Side-chain changes in a minibinder against a streptococcal YlbF family regulator

The target is a YlbF family regulator from Streptococcus, or possibly one domain of it: MNTPHQDLQKAKEELIDLLKHHEAVLAFQEAEKAIGQVPQISHLAGHMKAYQQEAVLFQKIEKQRAYEEAGEQADLIQHELENLPIVQDYRQKMQDASDLIQYVTKSIEERINEELRHG

The starting binder has 71 residues: FLWFVRYRRRQRRRIPSLPPDSPEARAIEALIEAASEIFLRVFGDSLELYEAFDYSEFQDEEDFEEFRELA

Predicted starting complex, target first:
Amino acid sequence: MNTPHQDLQKAKEELIDLLKHHEAVLAFQEAEKAIGQVPQISHLAGHMKAYQQEAVLFQKIEKQRAYEEAGEQADLIQHELENLPIVQDYRQKMQDASDLIQYVTKSIEERINEELRHG
Amino acid sequence: FLWFVRYRRRQRRRIPSLPPDSPEARAIEALIEAASEIFLRVFGDSLELYEAFDYSEFQDEEDFEEFRELA
Repeated sequence: MNTPHQDLQKAKEELIDLLKHHEAVLAFQEAEKAIGQVPQISHLAGHMKAYQQEAVLFQKIEKQRAYEEAGEQADLIQHELENLPIVQDYRQKMQDASDLIQYVTKSIEERINEELRHG
Repeated sequence: FLWFVRYRRRQRRRIPSLPPDSPEARAIEALIEAASEIFLRVFGDSLELYEAFDYSEFQDEEDFEEFRELA
């Protein structure tokens, strides 16, 4: 006899397996693979991340001008990336998969809340 | 993936108002664990790119730090 925790783990794994075969998740994973094969995009994304990390550091040490300058550089790169059709496709598919996961997560929460019938 | 970071935070905030080790607290912890694993299994390979593409969505430092803990 499985404990309630072990039963939850089995249900979780079954759900993950179903999600892996869902059209929205498959489309996202295909788009992720495609964008990962474009070195220019990973190069730009790496530079954007570096500026974002600098901005976090500058904010923590209260260097407001440097924080603003690093953020502006990251925003410029983000704008360039967002105008690339392959990035637009990737982000749309990421959003579709995210919507699915959000729906699934809320459904799980609702069942848990119902089972917590409080007396 | 700001919604997930905020969703996780909201569920964690429910726990302090509950008796320790109560069925309600354990259920919320299980929900957080399950939701986190599902999120990471679907999006785990993309977290680096997502962080880079959507950093501006993390305008709250607490949201960004929680996202980094997931990764």

Every structure and binding effect described here is inferred by computation, and none has been measured.

The site is helical, with hydrophobic target residues such as I16, F28, M94, I101 and L116 among charged ones such as E32, K49, R91 and E109. The binder's first helix lies along target S98 to N113, while its long second helix supplies most other contacts. Each step alters the working design, the best so far, and its changes are carried forward only if predicted binding improves.

Step 1. The changes are Q to S at position 11 and F to N at position 43. Binder Q11 hydrogen-bonds to target E109, and F43 sits among target F28, A97, S98 and I101. The calculation disfavors the pair. The variant cannot be placed reliably; a polar amide may suit that largely nonpolar patch poorly, though neither change is tested alone.

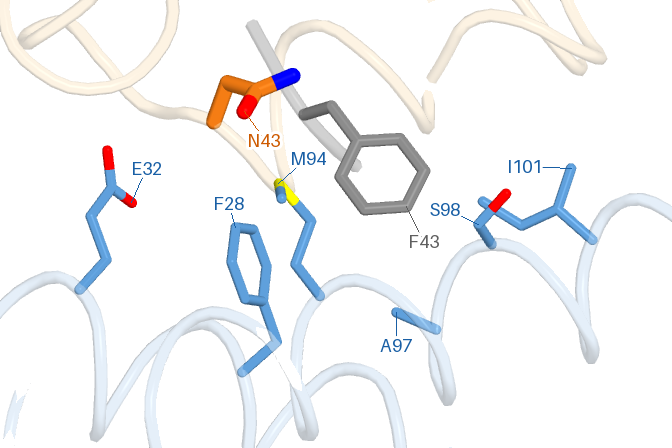
F to N at position 43 near target F28, A97, S98 and I101, with the old side chain gray, the new one orange and target residues blue. The close-ups each come from a single predicted structure, whose polar contacts are dashed; the text counts only contacts that most of the models share.

Step 2. L to D at position 49 accompanies A to G at position 52. The leucine grazes target I35, A45 and Y90, and the alanine rests on A45. Computed binding goes down. No dependable pose emerges, but a charge near nonpolar residues and a helix loosened by glycine are both plausible costs.

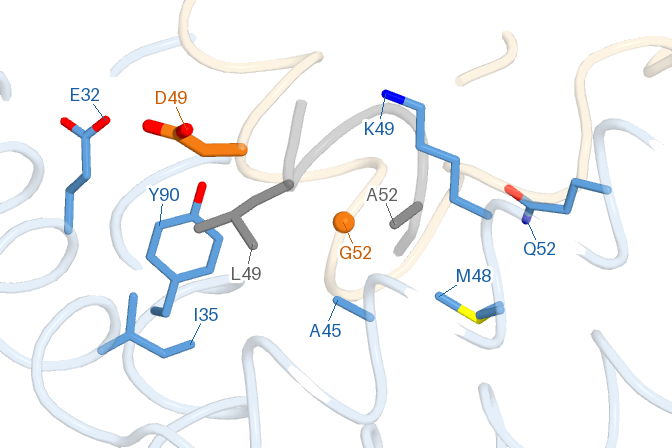
L to D at position 49 and A to G at position 52, overlaid on the earlier pose near target I35, A45 and Y90.

Step 3. Q to L at position 11 and S to V at position 46 replace hydrogen-bond partners of target E109 and E32, respectively. Predicted affinity holds about level. Binder L11 lies against E109, V46 meets target F28, and binder R10 gains a salt bridge to E109, perhaps offsetting the lost bonds.

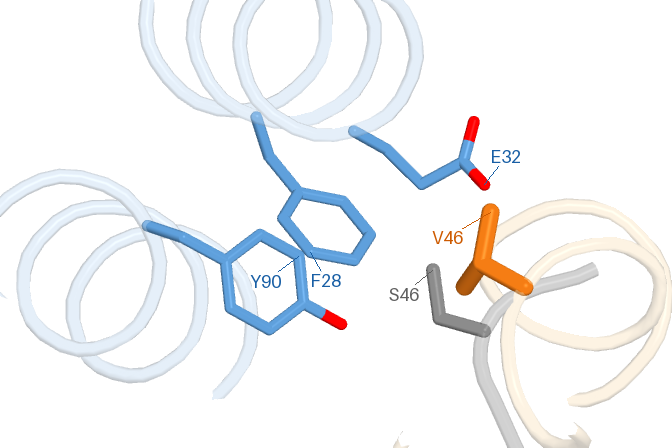
S to V at position 46 beside target F28, E32 and Y90.

Step 4. E to H at position 61 alters a third-helix residue with no persistent target contact. The calculation is essentially indifferent. Histidine finds no steady partner either, which probably explains the result.

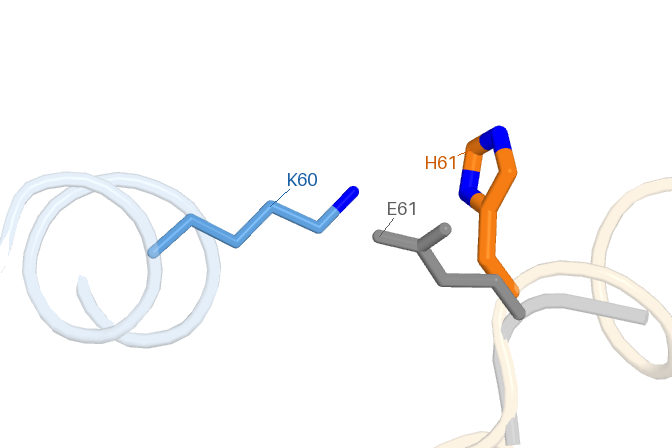
E to H at position 61 near target K60, with the old binder overlaid on the new pose.

Step 5. A to G at position 52 and Y to L at position 55 shrink residues that touch target A45 and target Q52 and V56, respectively. Computed binding scarcely moves. Glycine only brushes target A45 and M48, and leucine keeps Q52 alone. This tolerance of glycine points to aspartate as the likelier liability in step 2.

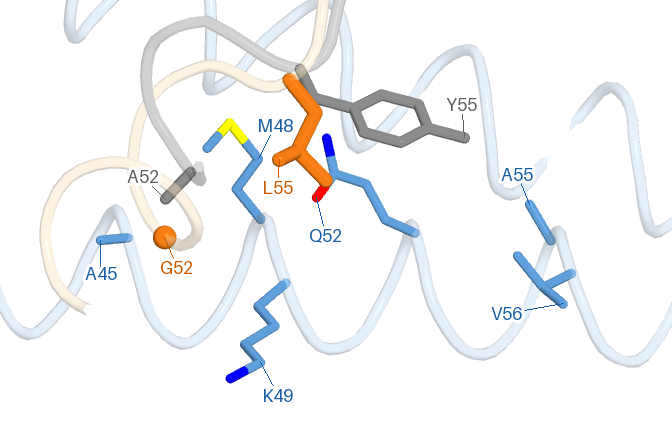
A to G at position 52 and Y to L at position 55 near target A45, M48, Q52 and V56.

Step 6. E to Q at position 51 and D to V at position 54 neutralize the salt-bridge partners of target K49 and R91. The variant is predicted to bind about as well. Both bridges disappear, but new packing elsewhere, including binder I38 against target L15, may compensate.

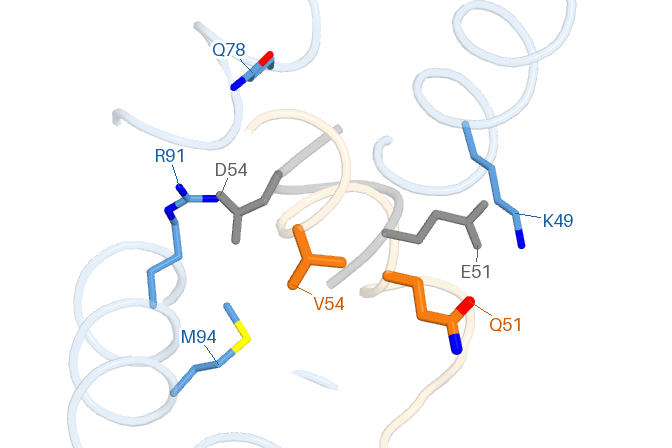
E to Q at position 51 and D to V at position 54 near target K49, R91 and M94.

Step 7. Y to M at position 50 replaces a ring that lies against target M94. Predicted affinity rises sharply, and the variant becomes the working design. Methionine also meets M94, binder Y55 gains contact with target K49, and polar links to target N113 and E13 are lost. A flexible side chain may fit more easily here, but the contacts do not explain so large a gain.

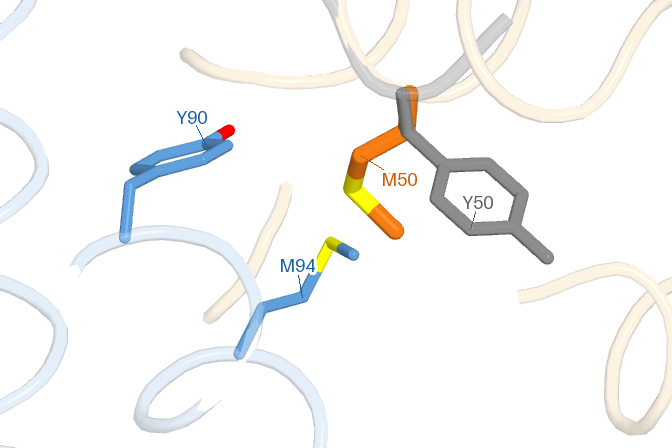
Y to M at position 50 beside target Y90 and M94.

Step 8. A to I at position 34 enlarges a residue touching target K12, while A to V at position 71 alters the binder's free end. Computed binding stays much the same, so neither is kept. Isoleucine also reaches target L8, a gain possibly cancelled by lost packing on target K49 and Y90.

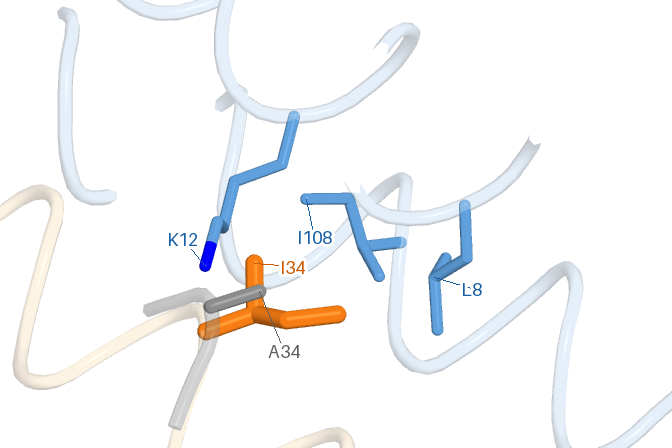
A to I at position 34 near target L8, K12 and I108.

Step 9. E to Y at position 51 replaces a glutamate that lies along target K49 and pairs with its charge. The result is a poorer predicted binder. Tyrosine makes no lasting contact, and binder E48 takes over the bridge. Since glutamine is tolerated in step 6, the cost may lie in the ring's bulk and lost packing on target I35, A45 and Y90.

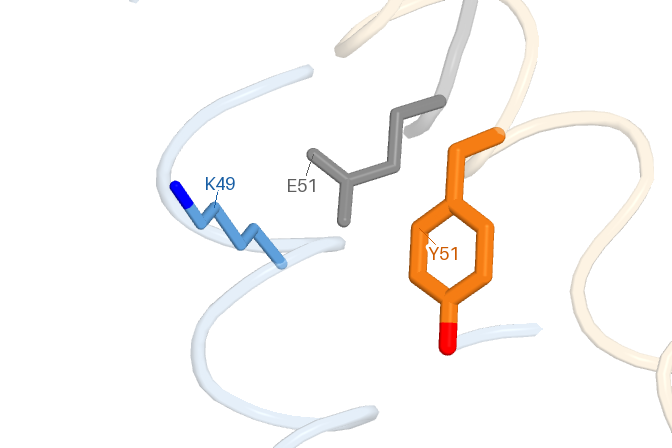
E to Y at position 51 beside target K49.

Step 10. M to V at position 50 comes with E to Y at position 61. The methionine touches target M94, and the glutamate now bridges to target K60. Predicted affinity falls. Valine still meets M94 and tyrosine reaches target Q53 and V56, but binder S46 loses hydrogen bonds. Valine's weak helix preference or the missing K60 bridge could be responsible.

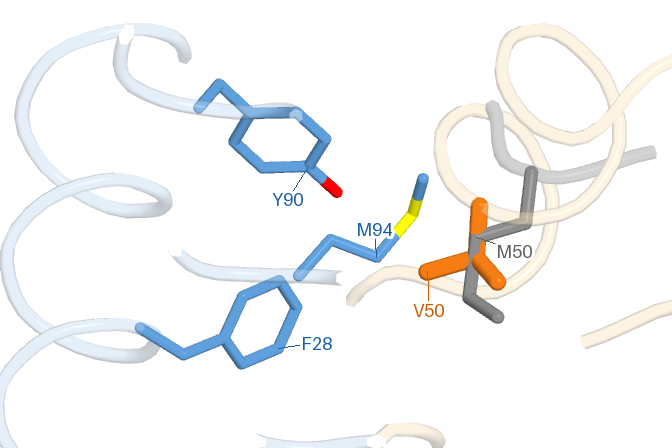
M to V at position 50 near target F28, Y90 and M94.

Step 11. L to E at position 31 joins A to I at position 34. The leucine contacts target I108, E109 and I112, and the alanine target K12. The calculation favors this pair, and both enter the working design. Binder I34 adds target L8, while E31 stays against I112 and, despite their like charges, E109. Binder R10 replaces R14 in bridging to E109, and binder I28 reaches target L116. Given step 8, isoleucine alone seems insufficient, and the wider rearrangement may matter.

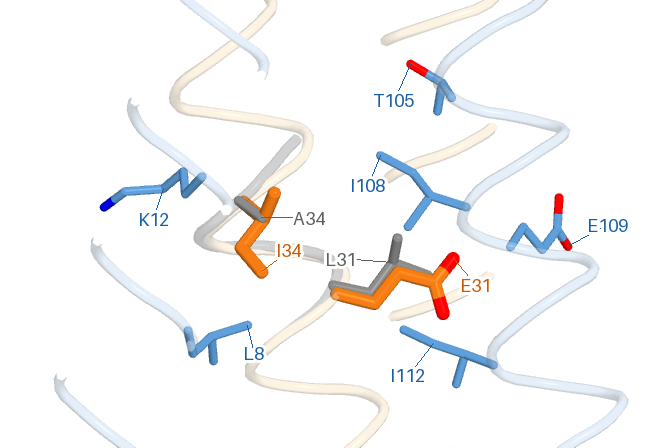
L to E at position 31 and A to I at position 34 near target L8, K12, E109 and I112.

Step 12. V to Y at position 42 is combined with F to I at position 53. The valine touches target V25 and I101, and the phenylalanine target Q78, L81, V87 and R91. The variant is predicted to bind worse. Tyrosine adds target L19 and a hydrogen bond to the I16 backbone, but isoleucine loses L81 and V87. Either that lost hydrophobic cover or crowding by tyrosine could account for it.

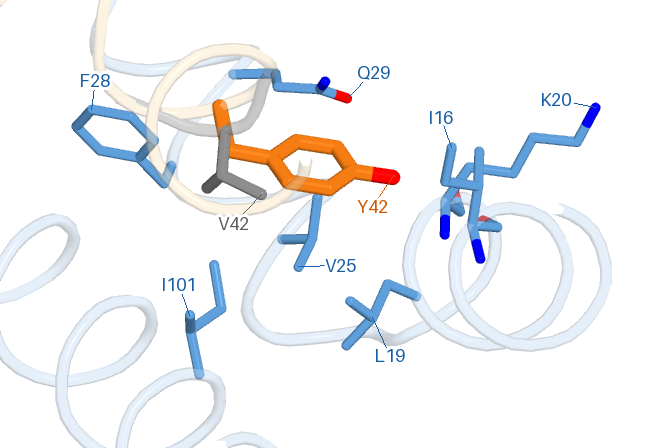
V to Y at position 42 among target I16, L19, V25 and I101.

Step 13. The changes are F to L at position 43, in the patch around target F28 and I101, and S to L at position 46, which hydrogen-bonds to target E32 and Y90. Computed binding goes down steeply. No trustworthy pose results; leucine may fill the ring's space poorly, and it cannot replace serine's hydroxyl.

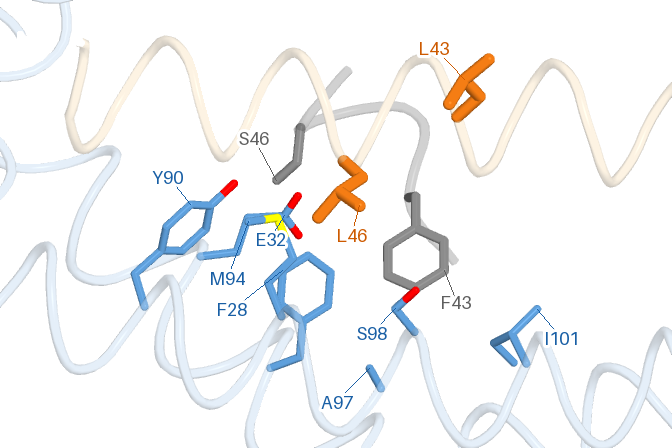
F to L at position 43 and S to L at position 46, overlaid on the earlier pose near target F28, E32, Y90 and I101.

Step 14. Y to Q at position 7 is paired with V to I at position 42. The tyrosine lies across target T105 and E109, and the valine against target V25 and I101. This combination is disfavored by the calculation. Glutamine hydrogen-bonds to T105, and isoleucine adds target L19. Losing the ring's broad packing surface seems the likelier cost.

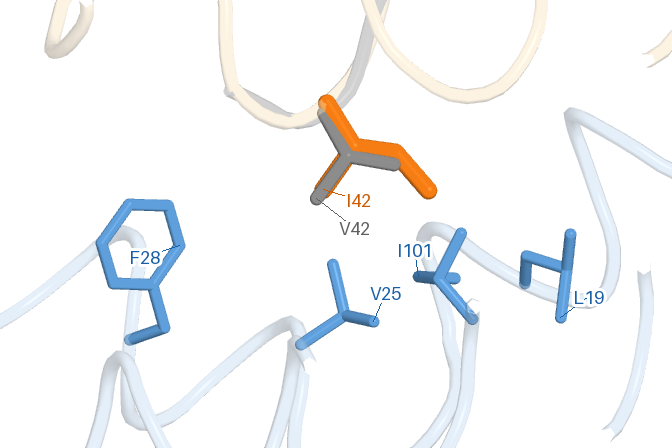
V to I at position 42 near target L19, V25, F28 and I101.

Step 15. I to A at position 28 shortens a partner of target L116, and F to L at position 43 removes the ring from target F28, A97, S98 and I101. Predicted affinity falls a long way. The pose is again uncertain, as in every variant lacking binder F43, which implicates the ring without isolating it.

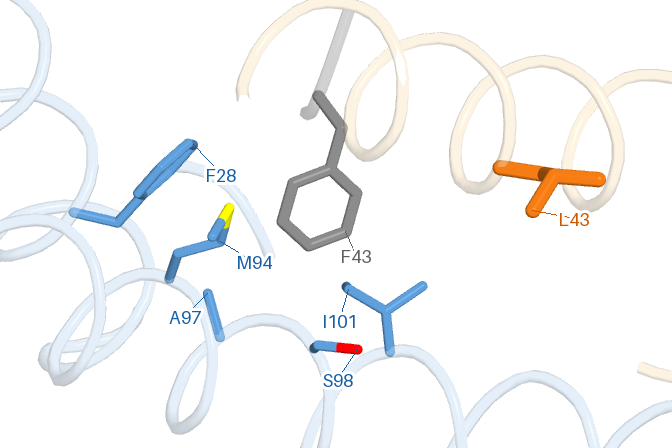
F to L at position 43, overlaid on the earlier pose near target F28, A97, S98 and I101.

Step 16. V to I at position 42, beside target V25 and I101, comes with M to Y at position 50, beside target M94. Computed binding goes up, and both are carried forward. Isoleucine extends to target L19 and F28, while tyrosine only skims M94, which binder F1 now contacts. Fuller packing at position 42 is a plausible cause, though steps 7 and 14 suggest that both changes depend on context.

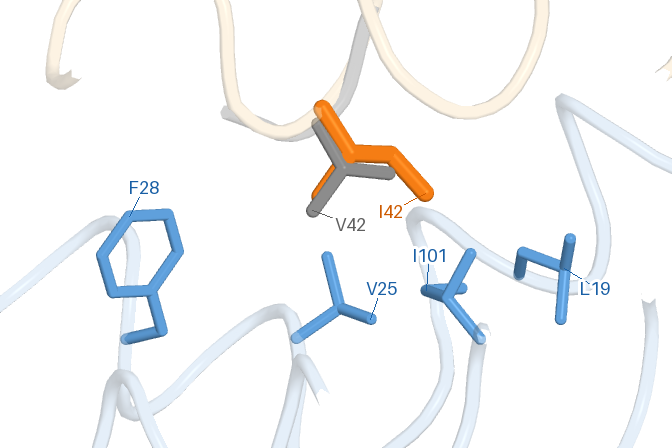
V to I at position 42 among target L19, V25, F28 and I101.

Step 17. I to N at position 28 and E to D at position 31 alter residues resting on target L116 and on target E109 and I112, respectively. The variant is a far poorer predicted binder. Asparagine leaves L116, as does binder E24, and aspartate loses I112 while remaining near the like charge of E109. Both side chains probably offer too little nonpolar surface for this end of the site.

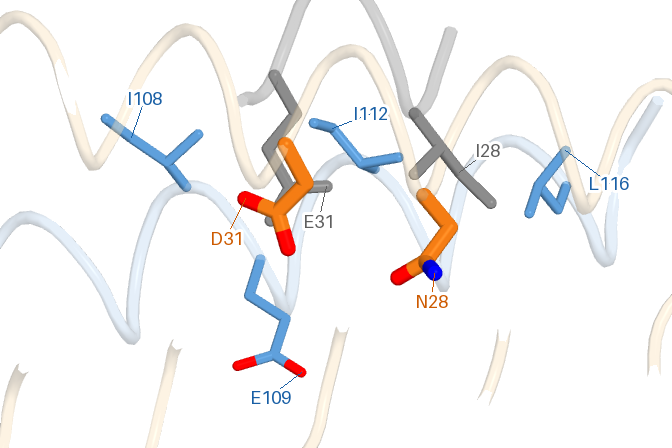
I to N at position 28 and E to D at position 31 near target E109, I112 and L116.

Step 18. W to T at position 3 accompanies D to Q at position 54. The tryptophan hydrogen-bonds to target S98 and covers I101, Q102 and T105, while the aspartate pairs with target R91. The calculation strongly disfavors the variant. Threonine retains only Q102, and glutamine hardly reaches R91. Because that bridge is dispensable in step 6, the missing indole is the likelier cause.

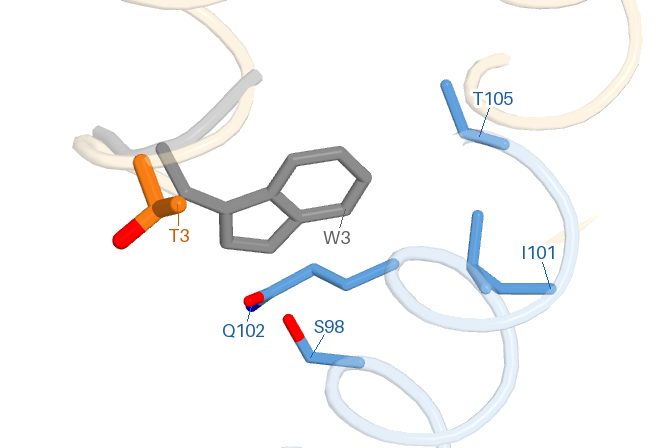
W to T at position 3 near target S98, I101, Q102 and T105.

Step 19. E to Y at position 51 and Y to R at position 55 replace the partner of target K49 and a ring spanning target Q52 and V56. Predicted affinity falls. The new tyrosine merely grazes Q52, and arginine keeps Q52 but loses V56. The result agrees with step 9, leaving arginine's own effect unclear.

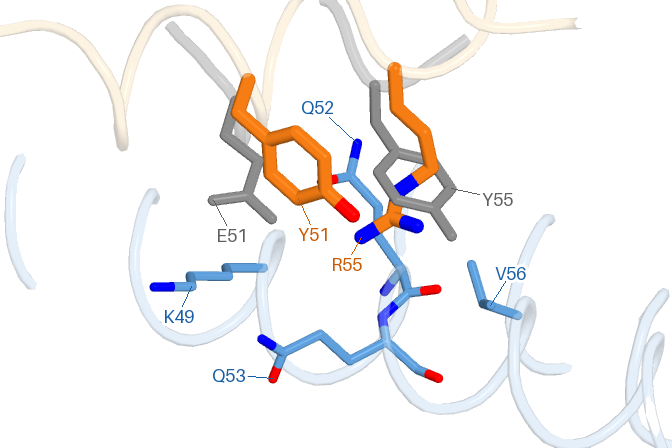
E to Y at position 51 and Y to R at position 55 near target K49, Q52 and V56.

The best design overall is that of step 16: FLWFVRYRRRQRRRIPSLPPDSPEARAIEAEIEIASEIFLRIFGDSLELYEAFDYSEFQDEEDFEEFRELA

It differs from the start by L to E at position 31, A to I at position 34 and V to I at position 42, with position 50 back at tyrosine. It is predicted to bind far better than the start, through a confidently modelled interface.

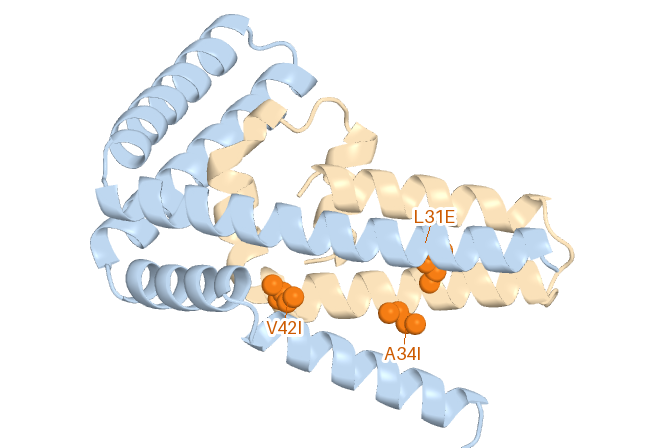
The final complex, with the target pale blue, the binder pale orange and side chains that differ from the start as orange spheres.

The predictions favor a hydrophobic center, although most of the evidence comes from paired changes. Binder F43 and W3 supply large rings around target S98 and I101, and a branched aliphatic residue at position 42 fills the space by target L19, V25 and F28. Aromatic residues also appear preferred at position 7, over target T105 and E109, and at position 53, against target L81 and V87.

Toward the edge, the calculation favors a hydrophobic residue at position 28 for target L116, enough length at position 31 to reach target I112, and isoleucine at position 34 when paired with binder E31. Position 50 accepts methionine or tyrosine according to context, while the polar contacts at positions 11, 46, 51 and 54 appear replaceable. The changes to avoid, on these predictions, are shrinking the rings at positions 3, 7, 43 and 53, placing short polar residues at 28 and 31, and introducing aspartate at 49 or tyrosine at 51.